# Nanobody variants against a Halorussus DUF7344 protein

The binder covered a largely acidic surface of the DUF7344 domain-containing protein from Halorussus, formed by two helical stretches, neighboring loops and part of a strand.

Target sequence: MNDEPGQIDRILKVLRNKERRKIVEYFADSDTDTASMEVLAAQLARLAVEADGTVEASTDATRTQLHHVHLPKLEEFGIVEYDSRTGDVRYHSDDRVESIVASLADP

Starting nanobody: EVQLVESGGGLVQPGGSLTLSCAASGFVIRFSMMAWYRQAPGKKRELVAGITKSGSTKYMDSVKGRFTISRDNAKNSVYLQMNSLRAEDTAVYYCARHERGGSFDDLGNISWGQGTLVTVSS

The predicted pose of the binder on its target:
């Protein structure tokens, strides 16, 4: 009785953003479900430099976007749990989320 | 819908070789620990070989050096190369996905294929 098309639409909405897809890939590729927001910020900032070569990508700017935008959005859809006081992030894997991320991650 | 479809089983003479294949759909094996299990008549299903997301492998003692597990993330497939087959290897072989956990000892959710029969006989 699950509304599978409605769930897929919600997943696509949250995963249209490239940074949110990279967060999911980070956890999906790792052997652990947890990371600090600081580790995620460093990883995303590094990936932004590698892809675009932007001089202005920084860990501080990325941390701000993670805290205010990306982690709350992922939490709203149940993909992560984010404790903004500690910076701790816990990932909840989902087959459809991971399949969509793998499909859109095509180089 | 998660599916695991095994193929490559059959009748083979002792000392022979077989390659088992497992095609996965409904999930991405890149992000999963995958394994082969086997079950002989009257026995419990047992882990034969496992492969982690990073590619690290684990084998039961009796198949070590004879069997090789591998994954092809691009084809969403897992393989078991079986060499130097013995009568004791006769069993139904199952492809398995370990859905959560960091080790093959985790008794969490396991998704199973339907199995492919391997018979080692003269």
């Amino acid at each position: 009785m699950n509304d599978e098309p409605g769930q897929i639409d919600r997943i696509l909405k949250v995963l249209r953003n490239k940074e949110r897809r990279k967060i999911v890939e980070y956890f999906a590729d790792s052997d652990t479900d947890t990371a600090s927001m600081e580790v995620l910020a460093a990883q995303l900032a590094r990936l932004a430099v590698e892809a675009d070569g932007t001089v202005e990508a920084s860990t501080d700017a990325t941390r701000t976007q993670l805290h205010h935008v990306h982690l709350p959005k992922l939490e709203e859809f149940g993909i992560v749990e984010y404790d903004s006081r500690t910076g701790d992030v816990r990932y909840h894997s989902d087959d459809r989320v991971e399949s969509i991320v793998a499909s859109l991650a095509d180089p | 819908e998660v599916q695991l479809v095994e193929s490559g089983g059959g009748l083979v003479q002792p000392g022979g070789s077989l390659t088992l294949s497992c095609a996965a759909s409904g999930f991405v094996i890149r992000f999963s620990m995958m394994a082969w299990y086997r079950q002989a008549p009257g026995k419990k299903r047992e882990l034969v070989a496992g492969i982690t997301k990073s590619g690290s492998t684990k084998y039961m003692d009796s198949v070590k050096g004879r069997f090789t597990i591998s994954r092809d993330n691009a084809k969403n497939s897992v393989y078991l190369q079986m060499n130097s087959l013995r009568a004791e290897d006769t069993a139904v072989y199952y492809c398995a996905r370990h859905e959560r956990g960091g080790s093959f000892d985790d008794l969490g959710n396991i998704s199973w294929g339907q199995g492919t029969l391997v018979t080692v006989s003269s």

All structures were computational predictions, and all outcomes were calculated from their interfaces rather than measured. Numbering runs sequentially along each chain, not by an antibody scheme. Every replacement was made in the best binder so far, called the incumbent.

## 1. Asparagine in place of Phe27, arginine in place of Phe31

Both phenylalanines lay in CDR1, the first binding loop. Phe27 rested on target Asp95, and Phe31 on target Ala28, Asp29 and Glu98. With both replacements, the binder was predicted to underperform the incumbent. It could not be placed reliably on the target, and this design alone could not apportion the loss.

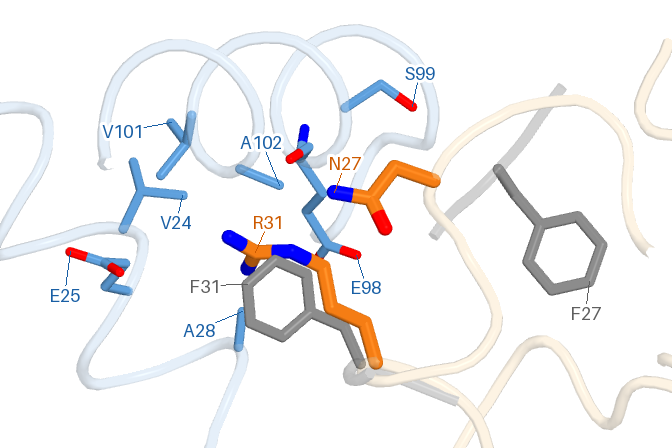
Replacements Asn27 and Arg31, laid onto the earlier pose near target Ala28, Glu98 and Ser99, with old side chains gray, new ones orange and target residues blue. Here and below, any dashes link polar atoms that lie close in one sampled model; a bond that most other predictions lack is treated as absent in the text.

## 2. Tyrosine in place of Val28

Val28, in CDR1, touched Ser99 and Ala102 on a target helix. Tyrosine made the modelled binding worse. No dependable pose emerged, but its ring may have been too bulky for a spot so close to the helix.

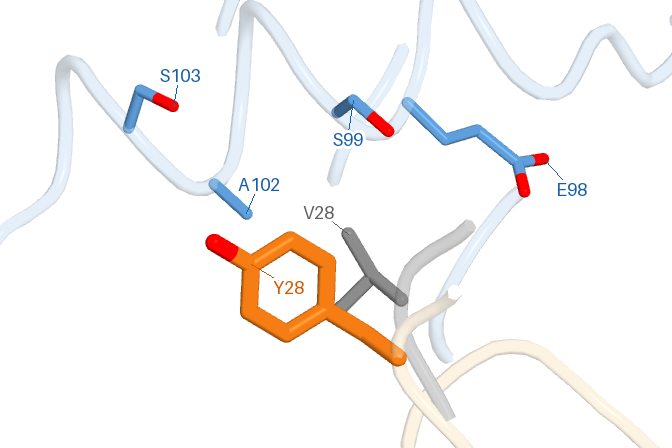
Tyrosine in place of Val28, with target Glu98, Ser99, Ala102 and Ser103.

## 3. Asparagine in place of Phe27

Binder Phe27 lay against target Asp95. Taken on its own, asparagine appeared to disfavor predicted binding. The pose was uncertain, although a small polar amide plausibly could not replace the ring's broad packing surface.

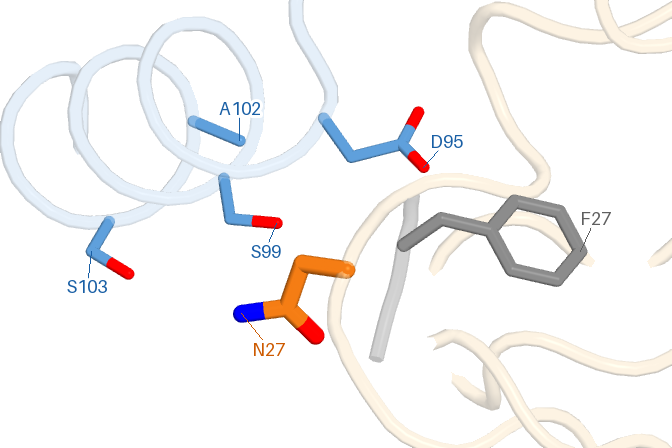
Asparagine in place of Phe27, laid onto the earlier pose near target Asp95 and Ser99.

## 4. Glutamine in place of Phe27, glycine in place of Arg97

Both binder residues met target Asp95, Phe27 through packing and Arg97, in CDR3, through a salt bridge. The resulting design was predicted to bind more loosely than the incumbent. Its placement was unresolved, and losing either interaction could have contributed.

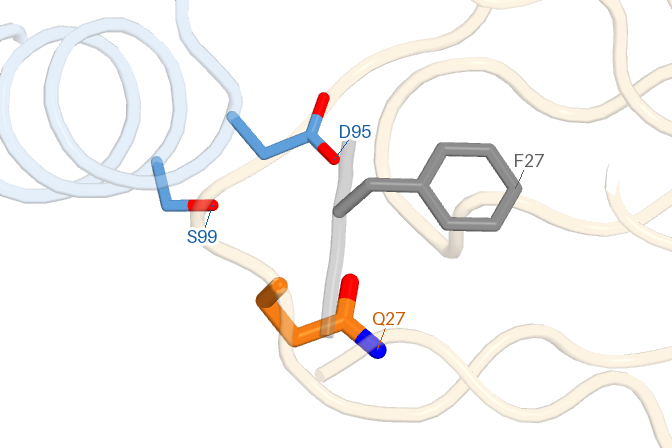
Glutamine in place of Phe27, laid onto the earlier pose near target Asp95 and Ser99.

## 5. Tyrosine in place of Arg97

Here only Arg97, the charged partner of target Asp95, changed. With tyrosine there, the binder was expected to underperform the incumbent. No trustworthy pose was found. Neutral tyrosine cannot form a salt bridge, which suggested that the positive charge mattered.

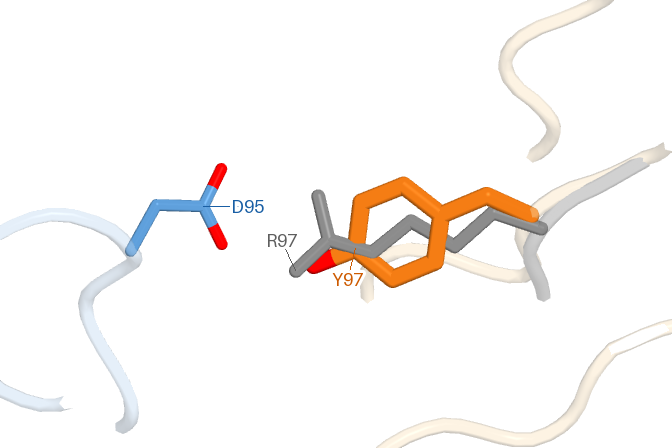
Tyrosine in place of Arg97, laid onto the earlier pose near target Asp95.

## 6. Valine in place of Ile29

Ile29, in CDR1, had no consistent contact with the target. Valine made the computed binding better, and this design became the incumbent. Val29 also lacked a regular partner, but Lys53 in the binder's CDR2 gained packing against target Ser30. Removing one carbon may have let the loops settle differently.

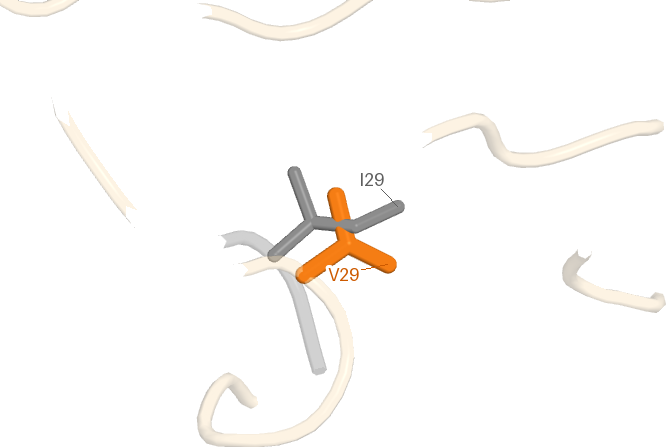
Valine in place of Ile29, with no target residue close enough to draw.

## 7. Lysine in place of Arg30, tyrosine in place of Arg100

Arg30, in CDR1, formed salt bridges with target Glu25 and Asp29 and also leaned on Glu25. Arg100, in CDR3, paired with target Asp33. Taken together, the replacements appeared to disfavor predicted binding strongly. The model gave no reliable arrangement. Lysine keeps the charge but lacks arginine's flat, hydrogen-bonding guanidinium group, while tyrosine loses both, so either could have been costly.

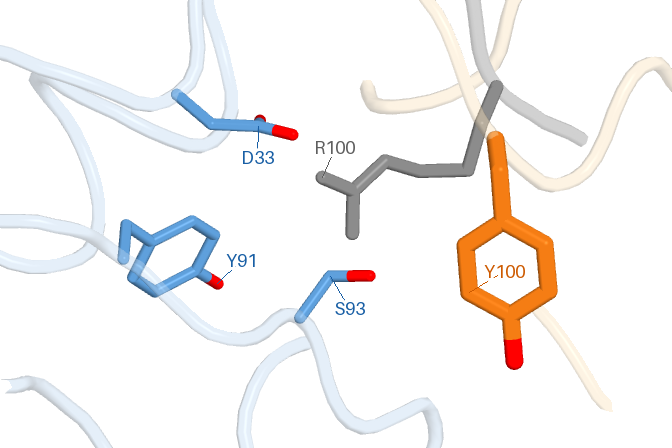
Tyrosine in place of Arg100, with target Asp33, Tyr91 and Ser93.

## 8. Tyrosine in place of Lys53, aspartate in place of Ser54

Lys53 hydrogen-bonded to the backbone of target Phe27, Ala28 and Ser30 and lay along target residues 28 to 30. Its own backbone bonded to target Asp31, as did its CDR2 neighbor Ser54. The resulting design was a looser predicted binder than the incumbent.

Tyr53 touched target Ser30 and Asp31 without those hydrogen bonds, and Asp54 held no lasting contact, although binder Arg100 gained a bond to the backbone of target Ala28. Lost bonds and a more negative loop facing an acidic surface probably outweighed that gain.

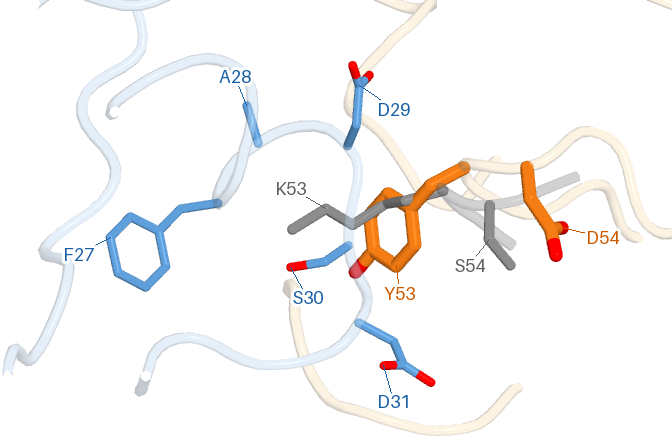
Tyrosine in place of Lys53 and aspartate in place of Ser54, with target Phe27 through Asp31.

## 9. Valine in place of His98

His98, in CDR3, did not regularly touch the target. With valine there, the binder was predicted to outperform the incumbent, and so succeeded it. Val98 made no steady contact either, and binder Lys53 lost its packing against target Ser30. The contacts did not explain the improvement.

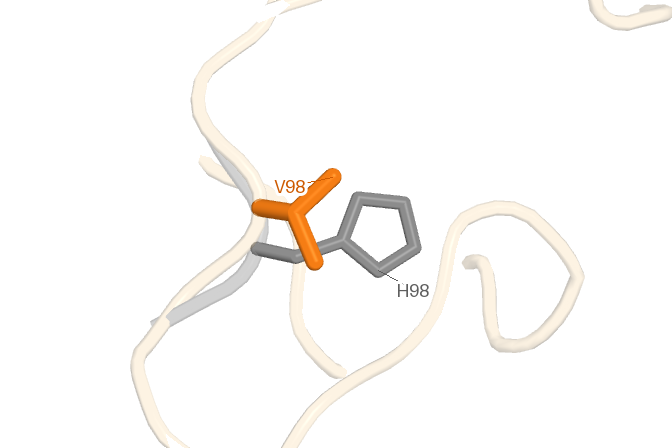
Valine in place of His98, with no target residue near enough to show.

## 10. Histidine in place of Val28

Binder Val28 now sat against target Glu98, Ser99 and Ala102. Histidine made the predicted binding worse. His28 formed a backbone hydrogen bond to Ser99 but packed only against Ala102, which binder Phe31 now also reached. As with tyrosine, a ring seemed to fit this helix less well than compact valine.

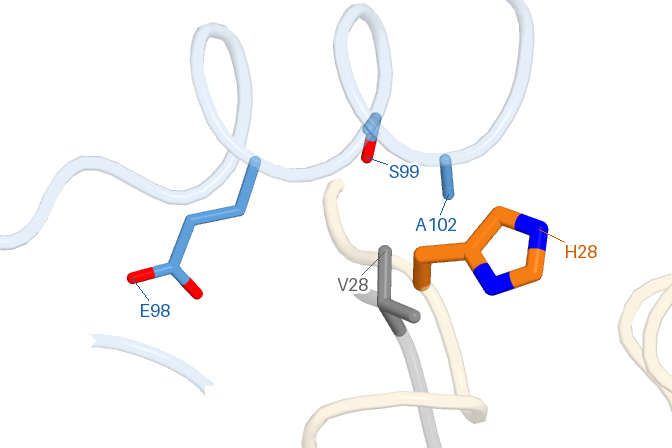
Histidine in place of Val28, with target Glu98, Ser99 and Ala102.

## 11. Arginine in place of Phe31

Binder Phe31 spanned both target helices, touching Ala28, Asp29 and Glu98. On its own, arginine appeared to disfavor modelled binding heavily. No convincing pose remained. Despite the nearby acids, this spot apparently needed a ring's packing more than a complementary charge.

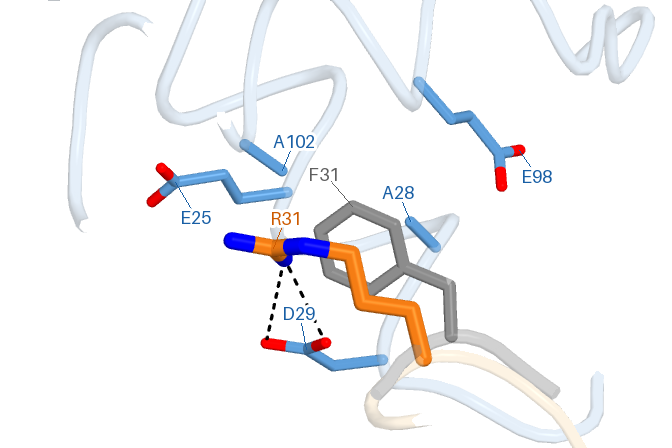
Arginine in place of Phe31, with target Ala28, Asp29 and Glu98.

## 12. Aspartate in place of Met33, tyrosine in place of Phe104

Neither Met33 in CDR1 nor Phe104 in CDR3 had a persistent target contact. The resulting design was a tighter predicted binder than the incumbent, and both replacements were carried forward.

Binder Asp33 sat near target Asp31, a normally unfavorable meeting of like charges, while Tyr104 still had no regular partner. Binder Arg100 gained a hydrogen bond to the backbone of target Ser30. The benefit may therefore have been indirect, and neither replacement could be credited alone.

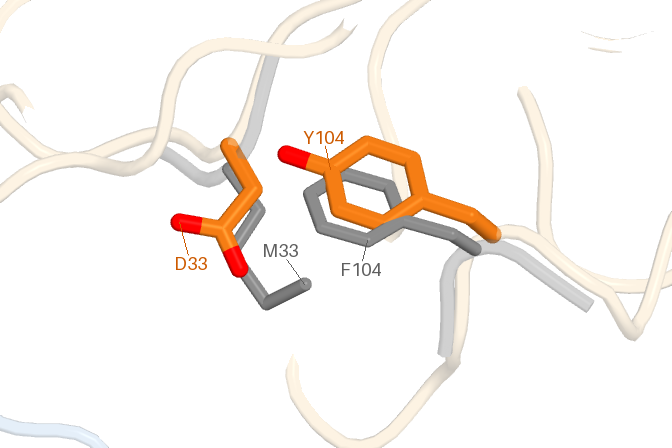
Aspartate in place of Met33 and tyrosine in place of Phe104, with no target residue within drawing range.

## 13. Valine in place of Phe31

Binder Phe31 still covered target Ala28, Asp29 and Glu98. With valine there, the binder was predicted to fall far short of the incumbent. Val31 reached only Ala28. Binder Arg30 lost its salt bridge to target Glu25, binder Lys53 its packing against target Asp29, and binder Asp33 its proximity to target Asp31. The large ring had probably helped seat the surrounding residues.

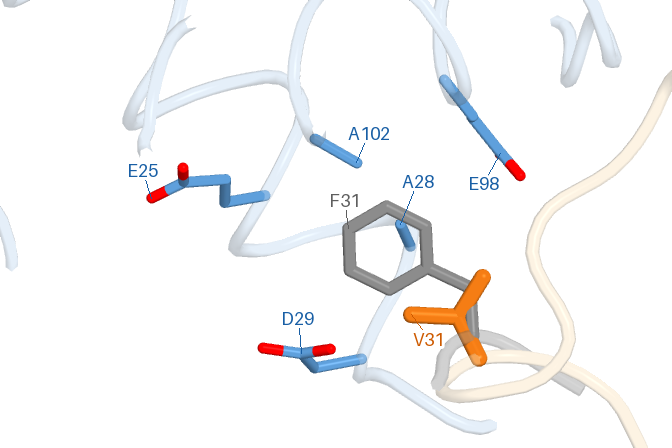
Valine in place of Phe31, with target Glu25, Ala28, Asp29 and Glu98.

## 14. Asparagine in place of Phe27

In this incumbent too, binder Phe27 rested on target Asp95. Asparagine made the computed binding far worse. Asn27 left Asp95, forming a backbone hydrogen bond to target Ser99 and another hydrogen bond to target Ser103. Binder Val28 lost target Ala102, binder Phe31 gained target Glu25, and binder Lys53 bonded to the target backbone at Ala28 instead of Ser30. The new polar contacts apparently could not compensate for the ring.

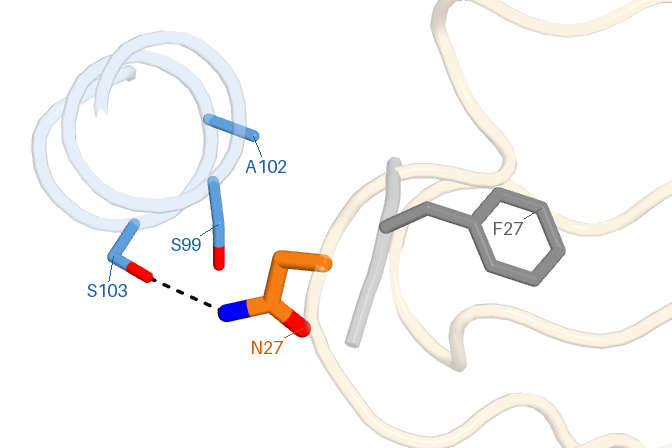
Asparagine in place of Phe27, with the old binder laid onto the new pose near target Ser99, Ala102 and Ser103.

## 15. Isoleucine in place of Phe31

This replacement again removed the ring touching target Ala28, Asp29 and Glu98. By itself, isoleucine appeared to disfavor predicted binding sharply. The binder could not be positioned with confidence. Together with valine, this suggested that a branched hydrophobic chain was no substitute for a flat aromatic face.

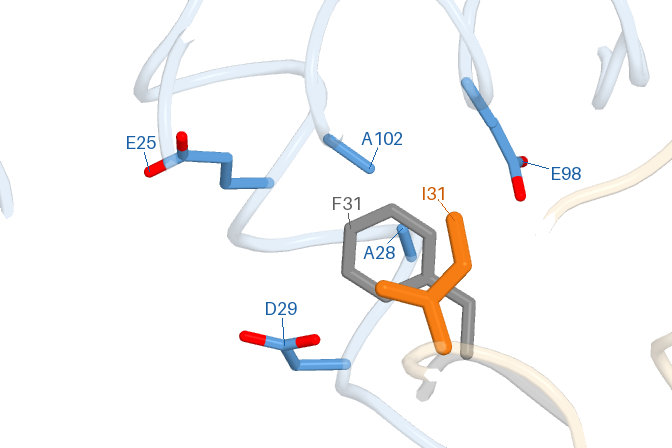
Isoleucine in place of Phe31, with target Ala28, Asp29 and Glu98.

## 16. Glutamine in place of Arg100

Binder Arg100 formed a salt bridge with target Asp33, lay against that residue and target Tyr91, and hydrogen-bonded to the target backbone at Phe27, Ser30 and Thr32. The glutamine design was a far looser predicted binder than the incumbent. Gln100 touched and hydrogen-bonded to target Ser93 instead, while binder Lys53 gained a bond to the backbone of target Ala28. Shorter and neutral, glutamine probably could not sustain arginine's network.

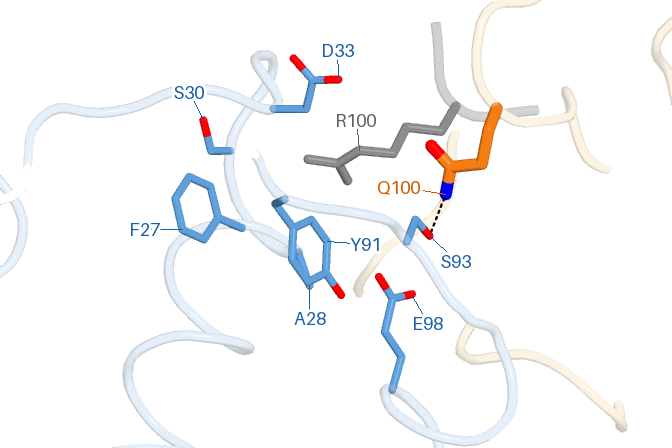
Glutamine in place of Arg100, with target Ser30, Asp33, Tyr91 and Ser93.

## The final design and its interface

The best overall was design 12, carrying Val29, Asp33, Val98 and Tyr104. It ranked far above the start, and its interface was predicted with moderate confidence.

Final sequence: EVQLVESGGGLVQPGGSLTLSCAASGFVVRFSDMAWYRQAPGKKRELVAGITKSGSTKYMDSVKGRFTISRDNAKNSVYLQMNSLRAEDTAVYYCARVERGGSYDDLGNISWGQGTLVTVSS

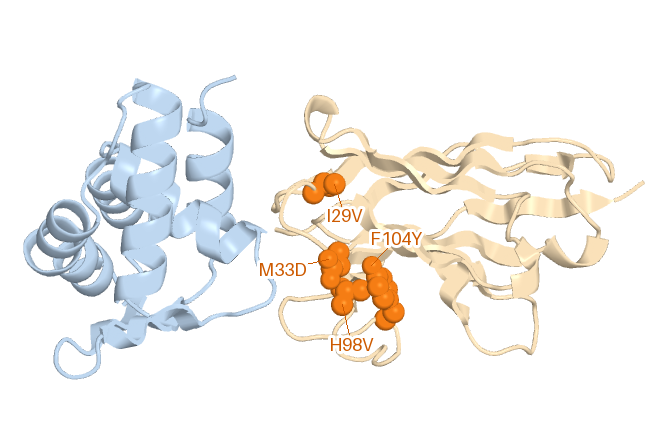
The final complex, with the target pale blue, the binder pale orange and side chains differing from the start as orange spheres.

The predictions favored a binder with close CDR1 packing: phenylalanine at 27 against target Asp95, compact valine at 28 against the helix, and phenylalanine at 31 between the helices. They also favored positive side chains facing the target's acids, with Arg30 meeting Glu25 and Asp29, Lys53 meeting Asp31, Arg97 meeting Asp95, and Arg100 meeting Asp33. Lys53 and Arg100 also bonded to the target backbone, although the replacements at 30 and 53 were never tested alone.

Predicted gains came from binder positions that had lacked steady contacts: valines at 29 and 98, and Asp33 with Tyr104 as a pair. The predictions argued against amides at 27, bulky rings at 28, aliphatic or positive side chains at 31, a more acidic CDR2, and neutral substitutes for Arg97 or Arg100.